Minibinder mutations against a Microbacterium CdiI immunity protein

The target was a CdiI immunity protein domain-containing protein from Microbacterium.

Target sequence: MTSDAVLSDAVFRYVGLDVSPLPGRHPERIQSSEERAEVEGIIARLDAVEPDETADDLFDWAEREVDRLLATGPDLNAQAREALVSLLSFTWR

Starting binder sequence: MKRIASDAAQAFMEAFVEKLAEIREENGSVSEEELVEVMNEYIEEEVENGYPPHSEKQYRFVYRFFQ

A model of the two together, with the target as the first chain:
């Protein structure tokens, strides 16, 4: 079972914010296939979220959606949370 | 609003990243004043080219990596 700390690092590395200010999708940066599958499951849930056309700011919207997603999922640290927020917001711009 | 991400949107943010990197290399840091000037310039350029601009919070998120 992957710990929350290990999963948080995997999310951060997947998004790539350790090496770039811009988010991306880098499954190859996760060495463990079990960790990669868990992260890709999280990303699949993120990709299922549709933008709220009434939102004033996509970043604020992305924060709300990520918080909603994480409320029922793994307890990720702030760094991983922000990586998901960045990825979601930039996906829909 | 449908997904609008495009090669052009990516290019704007990549150029912004490169500009901040240039400022940091020249000055050792990127000040808040420099951020605001560059960010506003890029937002104006997005609008002038007919793109919905990235939000200020998105630009500031990028800036965190240069602090």
């Amino acid at each position: 079972m992957t710990s929350d700390a290990v999963l948080s690092d995997a999310v951060f590395r997947y998004v790539g914010l350790d090496v770039s200010p811009l988010p991306g999708r880098h499954p190859e940066r996760i060495q463990s296939s079990e960790e990669r599958a868990e992260v890709e499951g999280i990303i699949a849930r993120l990709d299922a979220v549709e933008p709220d056309e009434t939102a004033d700011d996509l970043f604020d919207w992305a924060e709300r959606e990520v918080d909603r997603l994480l409320a029922t999922g793994p307890d990720l640290n702030a760094q991983a949370r922000e990586a998901l927020v960045s990825l979601l917001s930039f996906t829909w711009r | 609003m449908k997904r609008i991400a495009s090669d052009a949107a990516q290019a704007f943010m990549e150029a912004f990243v490169e500009k901040l990197a240039e400022i940091r290399e020249e000055n050792g840091s990127v000040s808040e004043e420099e951020l605001v000037e560059v960010m506003n310039e890029y937002i104006e350029e997005e609008v002038e080219n007919g793109y919905p601009p990235h939000s200020e919070k998105q630009y500031r998120f990028v800036y965190r990596f240069f602090q």

All complexes were modelled, so both the structures and the binding outcomes were predictions rather than measurements.

Mutant 1. The starting binder, as the first template, received K to Y at position 2 and P to R at position 52, both in loops. K2 had grazed target E53 and W92, and P52 had grazed target R93. With these mutations, the target was predicted to find it an unchanged partner, and the template stayed. Y2 rested against target P51, E53 and W92, while R52 lay along target R93 and hydrogen-bonded to its backbone. The added contacts did not translate into a gain.

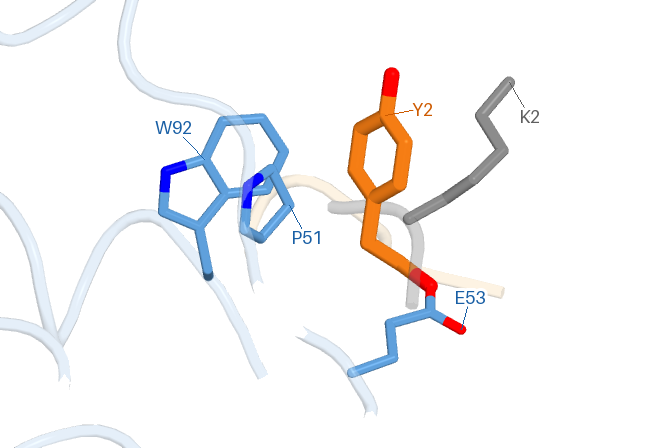
K to Y at binder position 2 with target P51, E53 and W92; old side chains are gray, new ones orange and target residues blue. Dashes in these pictures mark polar contacts in a single prediction; a bond that most other predictions lack is treated as absent in the text.

Mutant 2. The mutations were P to E at position 52 and F to A at position 61. P52 had brushed target R93, and F61, in helix 3, had packed against target L17, F59, E82 and S86. Predicted binding held steady, and neither was kept. E52 still only brushed target R93, and A61 barely reached target F59. New packing of binder M1 on target W92 and binder Q58 on target S89 may have offset the missing ring.

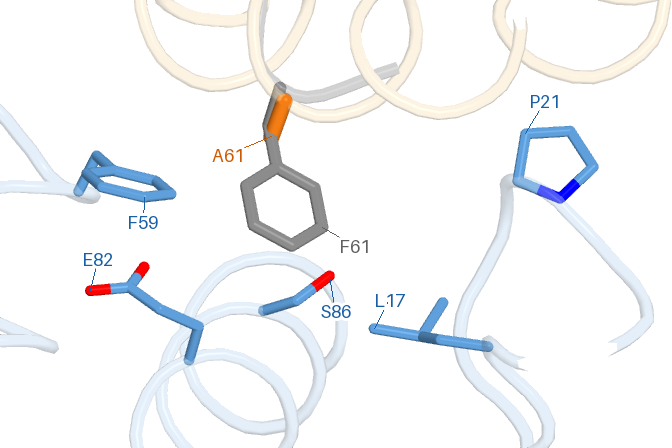
F to A at binder position 61 with target L17, P21, F59, E82 and S86.

Mutant 3. Helix 3 received V to K at position 62 and F to L at position 65. Both old residues had touched target P21, and F65 also met target S20. The change hurt predicted binding severely and was dropped. No reliable pose emerged. A charge beside the nonpolar proline, the loss of an aromatic face against it, or both could have been responsible.

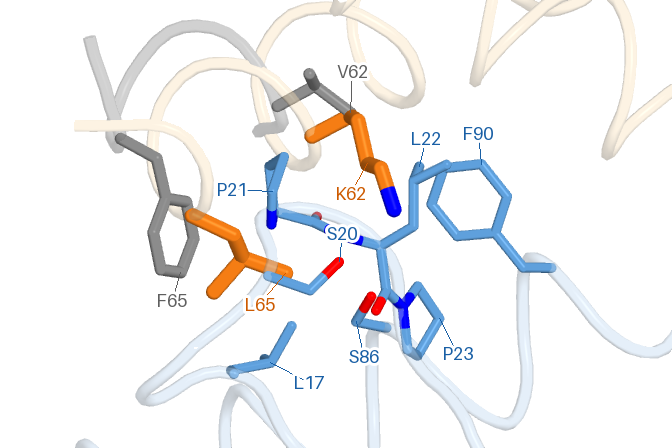
V to K at binder position 62 and F to L at 65, laid onto the template's pose, near target S20, P21 and F90.

Mutant 4. This combined I to R at position 4, H to Y at position 54 and Q to E at position 58. In the loops, I4 had skimmed target W92 and R93, and H54 had touched target F90. Q58, in helix 3, had packed on target F59 and F90 and hydrogen-bonded to the target S89 backbone. With all three in place, the binder plausibly bound better in the model, and it became the template. R4 lay on target T91 and W92, and Y54 on target F90 and R93. E58 kept the packing, hydrogen-bonded to target S89 and formed a salt bridge with target R93. Binder K2 and R3 gained backbone hydrogen bonds to target E53 and R93, respectively. A fuller grip on the target's C-terminal loop probably helped, though no single mutation could be credited.

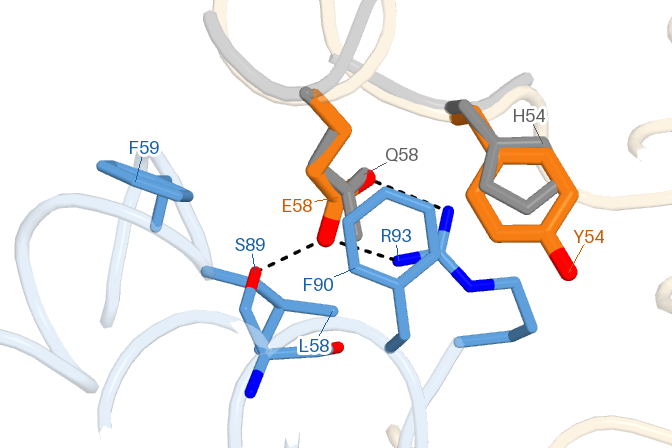
H to Y at binder position 54 and Q to E at 58 with target F59, S89, F90 and R93.

Mutant 5. This tried A to S at position 5, K to N at position 57 and F to L at position 61. A5, in the N-terminal loop, had a backbone hydrogen bond with target T91 and touched target R93. K57, in helix 3, had packed on target F59 and formed a salt bridge with target D60, while F61 met target L17, F59 and S86. Binding dropped sharply, per the model, with no dependable pose, and the template stood. Since alanine had been tolerated at 61, the lost salt bridge or the serine seemed likelier causes.

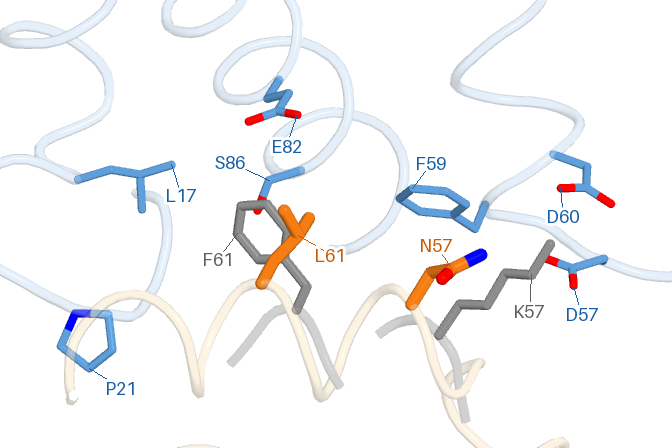
K to N at binder position 57 and F to L at 61 with target L17, F59, D60 and S86.

Mutant 6. The mutations were M to F at position 13, in helix 1, and F to Y at position 61. M13 had touched target L22 and F90, and F61 target L17, F59 and S86. The target was predicted to find this a much looser partner, so it was discarded. The pose shifted: F13 additionally reached target R93, Y61 packed only on target E82, and binder K2 and R3 lost their backbone hydrogen bonds. Either larger side chain may have pushed the binder out of register.

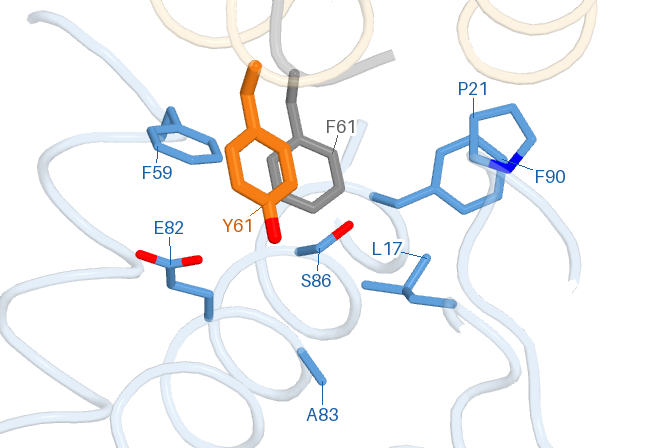
F to Y at binder position 61 with target L17, F59, E82 and S86.

Mutant 7. This carried M to H at position 1, K to Y at position 2 and K to R at position 57. M1 had grazed target E53 and R93. K2 had touched target P51 and L58, its backbone bonded to target E53, and K57 had met target F59 and D60. Computed binding deteriorated, and the template was retained. H1 hydrogen-bonded to target E53, Y2 packed on target P51, A55 and L58, and R57 formed salt bridges with target D57, D60 and E63. These favorable-looking contacts did not explain the decline.

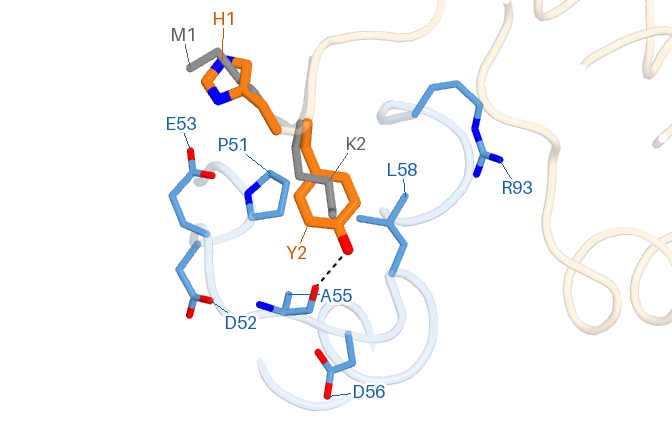
M to H at binder position 1 and K to Y at 2 with target P51, E53, A55 and L58.

Mutant 8. The mutations were A to E at position 5, E to H at position 58 and R to H at position 64. A5 had held target T91 and R93, E58 had contacted target F59, S89, F90 and R93, and R64, in helix 3, had paired with target E82. The change badly hurt predicted binding and was set aside. E5 lost the backbone bond to target T91, and H64 hardly reached target E82. H58 kept its packing and a bond to target S89, but no salt bridge. Binder K2 also lost its contacts, suggesting that the N-terminal loop had loosened.

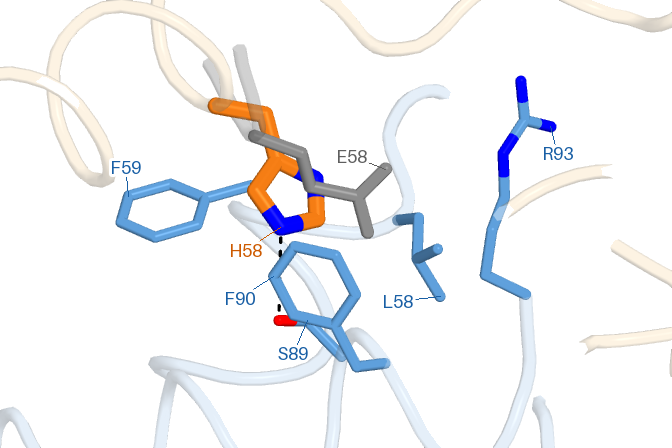
E to H at binder position 58 with target F59, S89, F90 and R93.

Mutant 9. This paired R to H at position 3 with P to R at position 52. R3 had bonded backbone to backbone with target R93, which P52 only brushed. The mutant plausibly bound the same in the model and was not adopted. H3 kept the bond, as suited a contact that needed no side chain. R52 packed on target L58 and hydrogen-bonded to the target A55 backbone, while binder K2 left target L58, perhaps an even trade.

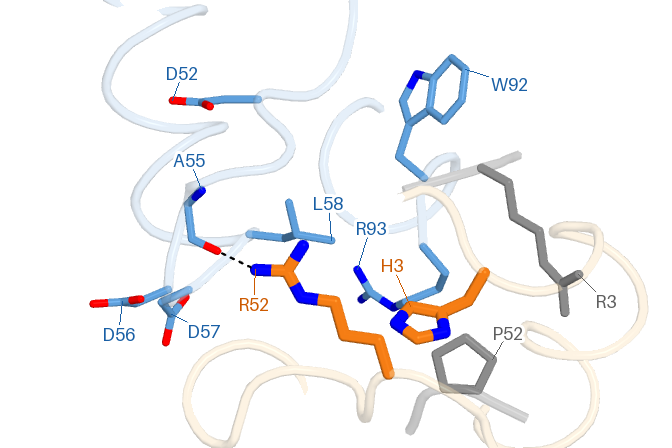
R to H at binder position 3 and P to R at 52 with target A55, L58 and R93.

Mutant 10. This tried K to R at position 2 and E to H at position 58. K2 had contacted target P51, E53 and L58, and E58 target F59, S89, F90 and R93. Modelled binding held steady, as did the template. R2 kept the packing and bonded to the target A55 backbone. H58 packed on target F59, S89 and F90 and bonded to the target S89 backbone. The salt bridge to target R93 thus appeared dispensable, pointing to positions 5 or 64 in mutant 8.

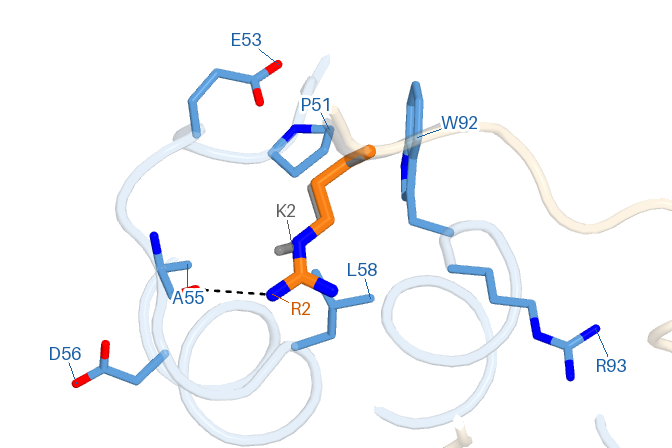
K to R at binder position 2 with target P51, E53, A55 and L58.

Mutant 11. The mutations were R to M at position 4, A to V at position 5 and F to L at position 65. R4 and A5 had lined target T91 to R93, and F65 had covered target V19, S20 and P21. The target was predicted to find this a far looser partner, and it was dropped. The model gave no trustworthy pose. Leucine at 65 recurred from mutant 3, but disturbing the N-terminal loop could equally have mattered.

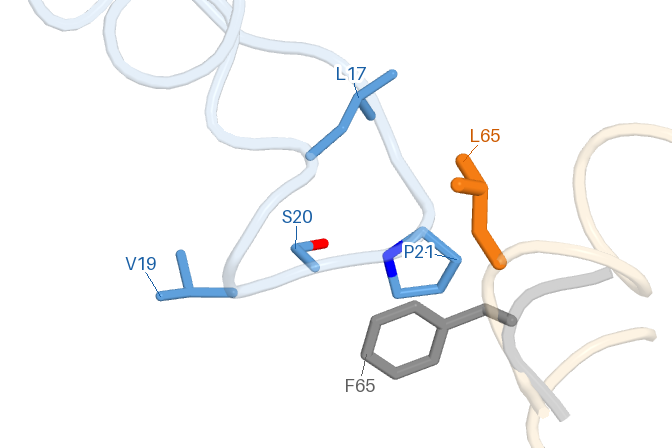
F to L at binder position 65 with target L17, V19, S20 and P21.

Mutant 12. This joined A to E at position 5 with F to Q at position 66, in helix 3. A5 had contacted target T91 and R93, and F66 had rested on target P21. Predicted binding deteriorated steeply, leaving the template in place. No pose was well defined. Glutamate may have crowded the backbone pairing, and polar glutamine was probably a poor cover for proline.

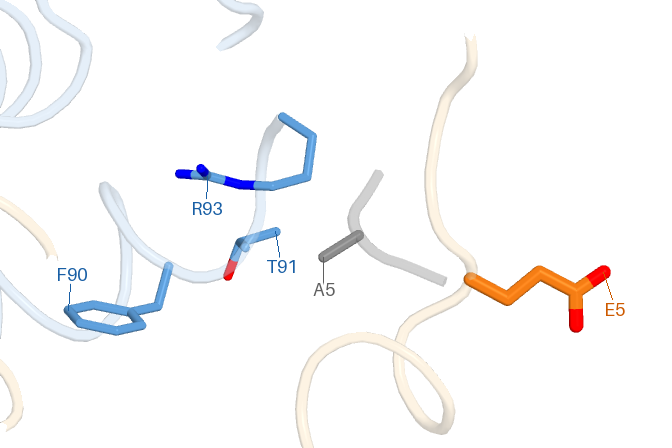
A to E at binder position 5, laid onto the template's pose, with target F90, T91 and R93.

Mutant 13. The mutations were M to L at position 13 and V to D at position 62. M13 had touched target L22 and F90, and V62 target P21 and F90. The change greatly hurt computed binding and was not kept. The binder found no convincing pose. A carboxylate between nonpolar residues was the likelier cause, echoing lysine in mutant 3, although the leucine was not cleared.

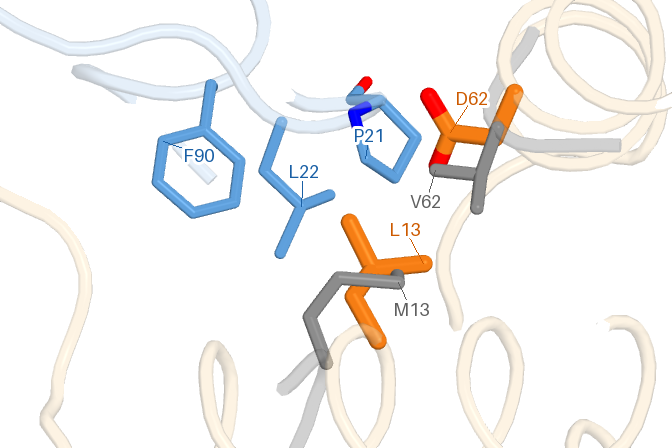
M to L at binder position 13 and V to D at 62 with target P21, L22 and F90.

Mutant 14. This carried Y to F at position 54, E to A at position 58 and V to Y at position 62. All three old residues had touched target F90; Y54 and E58 also met target R93, and V62 target P21. The mutant plausibly bound worse in the model, and the template remained. F54 moved to target L58, S89 and R93, A58 touched only target F59, and Y62 lay on target P21 and L22. Their departure from target F90, along with lost backbone bonds at binder K2 and R3, may have caused the decline.

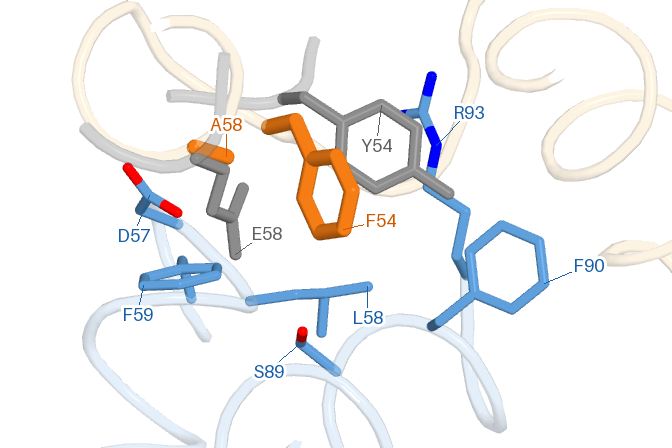
Y to F at binder position 54 and E to A at 58, with the template laid onto the new pose, near target F59, S89, F90 and R93.

Mutant 15. This tried E to W at position 14, in helix 1, and Y to R at position 54. E14 had skimmed target L22, and Y54 had packed on target F90 and R93. Binding dropped, per the model, and neither was retained. W14 packed on target L22. R54 kept tyrosine's partners and bonded to the target S89 backbone, but brought a positive charge near target R93. Repulsion may have outweighed the gains, and binder K2 and R4 also lost contacts.

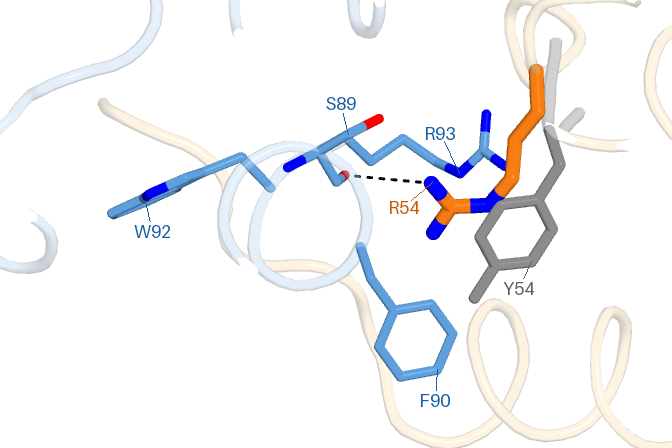
Y to R at binder position 54 with target S89, F90, W92 and R93.

Mutant 16. The mutations were K to Y at position 2 and V to A at position 17, in helix 1. K2 had contacted target P51, E53 and L58, and V17 target P21 and L22. The target was predicted to find this a tighter partner, and it became the template. Y2 spread over target P51, D52, A55, L58 and R93 and bonded to the target A55 backbone. A17 only grazed target P21, while binder E14 settled onto target L22 and binder M1 gained a backbone bond to target E53. Tyrosine had brought no net gain in mutants 1 and 7, so its value probably depended on context, perhaps on alanine letting helix 1 sit differently.

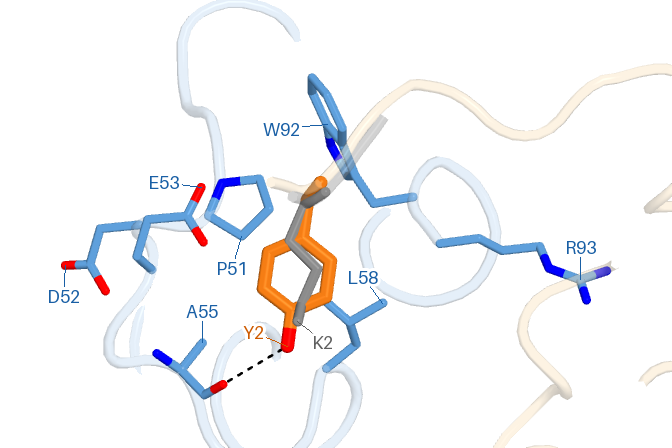
K to Y at binder position 2 with target P51, D52, A55, L58 and R93.

Mutant 17. This combined S to K at position 55, in a loop, E to A at position 58 and F to R at position 65. S55 had brushed target D57, E58 had held target F59, S89 and F90, and F65 had covered target V19 to P21. Predicted binding deteriorated heavily, and the template stayed. K55 made no lasting contact, and A58 touched only target F90. R65 packed on target L17 and P21 and bonded to the target L17 backbone. That bond probably could not make up for the lost ring and the shortened side chain at 58.

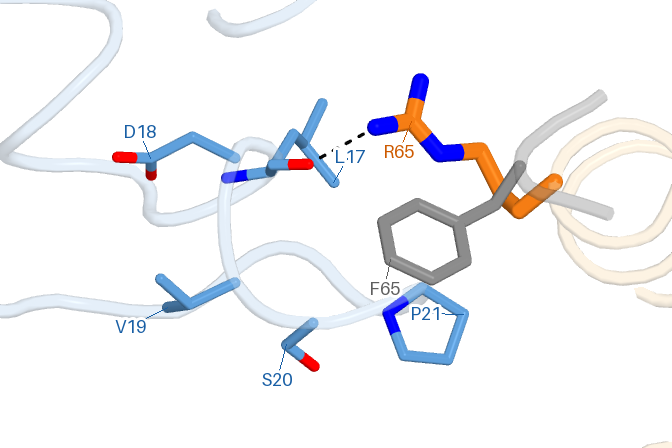
F to R at binder position 65 with target L17, V19, S20 and P21.

Mutant 18. The mutations were M to I at position 13 and P to R at position 52. M13 had touched target L22 and F90, and P52 had brushed target R93. The change helped predicted binding, and both were carried into the template. I13 packed on target L22 alone, and R52 on target R93. Arginine had accompanied unchanged outcomes in mutants 1 and 9, hinting that isoleucine's compact shape contributed, but the contacts did not settle this.

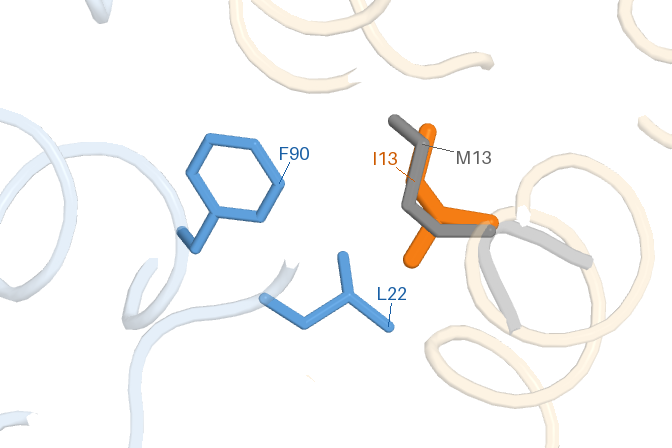
M to I at binder position 13 with target L22 and F90.

Mutant 19. This paired A to P at position 5 with E to A at position 37, in helix 2. A5 had bonded to the target T91 backbone and touched target R93, whereas E37 had no lasting target contact. The mutant plausibly bound far worse in the model and was discarded. A37 stayed off the interface. P5 packed on target W92 and R93, but the bond to target T91 vanished, as did the packing of binder R4. Proline, which has no backbone NH to donate, was the probable cause.

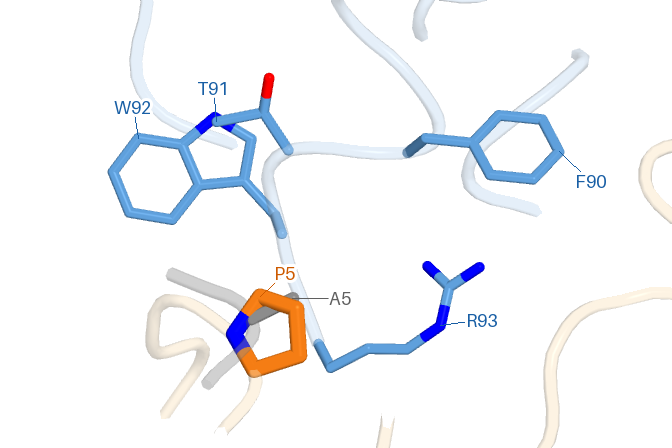
A to P at binder position 5 with target F90, T91, W92 and R93.

The best design overall was mutant 18, which also carried the mutations of mutants 4 and 16. It was predicted to bind far better than the starting binder, with a confidently modelled interface.

Final binder sequence: MYRRASDAAQAFIEAFAEKLAEIREENGSVSEEELVEVMNEYIEEEVENGYRPYSEKEYRFVYRFFQ

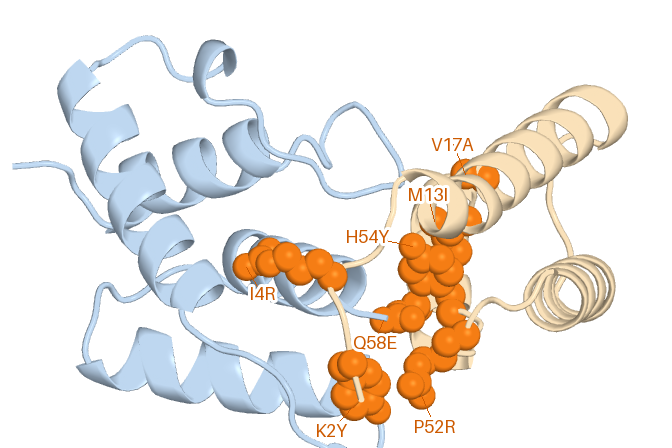
The whole final complex, with the target pale blue, the binder pale orange and side chains that differ from the start as orange spheres.

The predictions favored a binder whose N-terminal loop paired with the target's C-terminal backbone, through binder positions 3 and 5. Position 3 tolerated histidine, but every mutant that replaced A5 fared far worse. Y2 suited the surface around target P51, A55 and L58 in the right context, and R4 covered target T91 and W92 despite lying near the like charge of target R25.

Around target F59, S89, F90 and R93, the predictions favored tyrosine at binder position 54 and a side chain at 58 able both to pack and to hydrogen-bond, such as glutamate or histidine. Binder K57 and R64 supplied positive partners for target D60 and E82. The target loop from V19 to L22 was best served by aromatic F65 and F66 and compact I13 and A17 on the binder, with nonpolar V62 nearby on target F90. Binder F61 packed broadly, yet alanine was tolerated there in one pairing.

The predictions disfavored proline or other replacements at binder position 5, a charge at 62, loss of the rings at 65 or 66, alanine at 58, arginine at 54, and added bulk at 13 and 61 together. Because mutations always came in groups, these preferences remained inferences.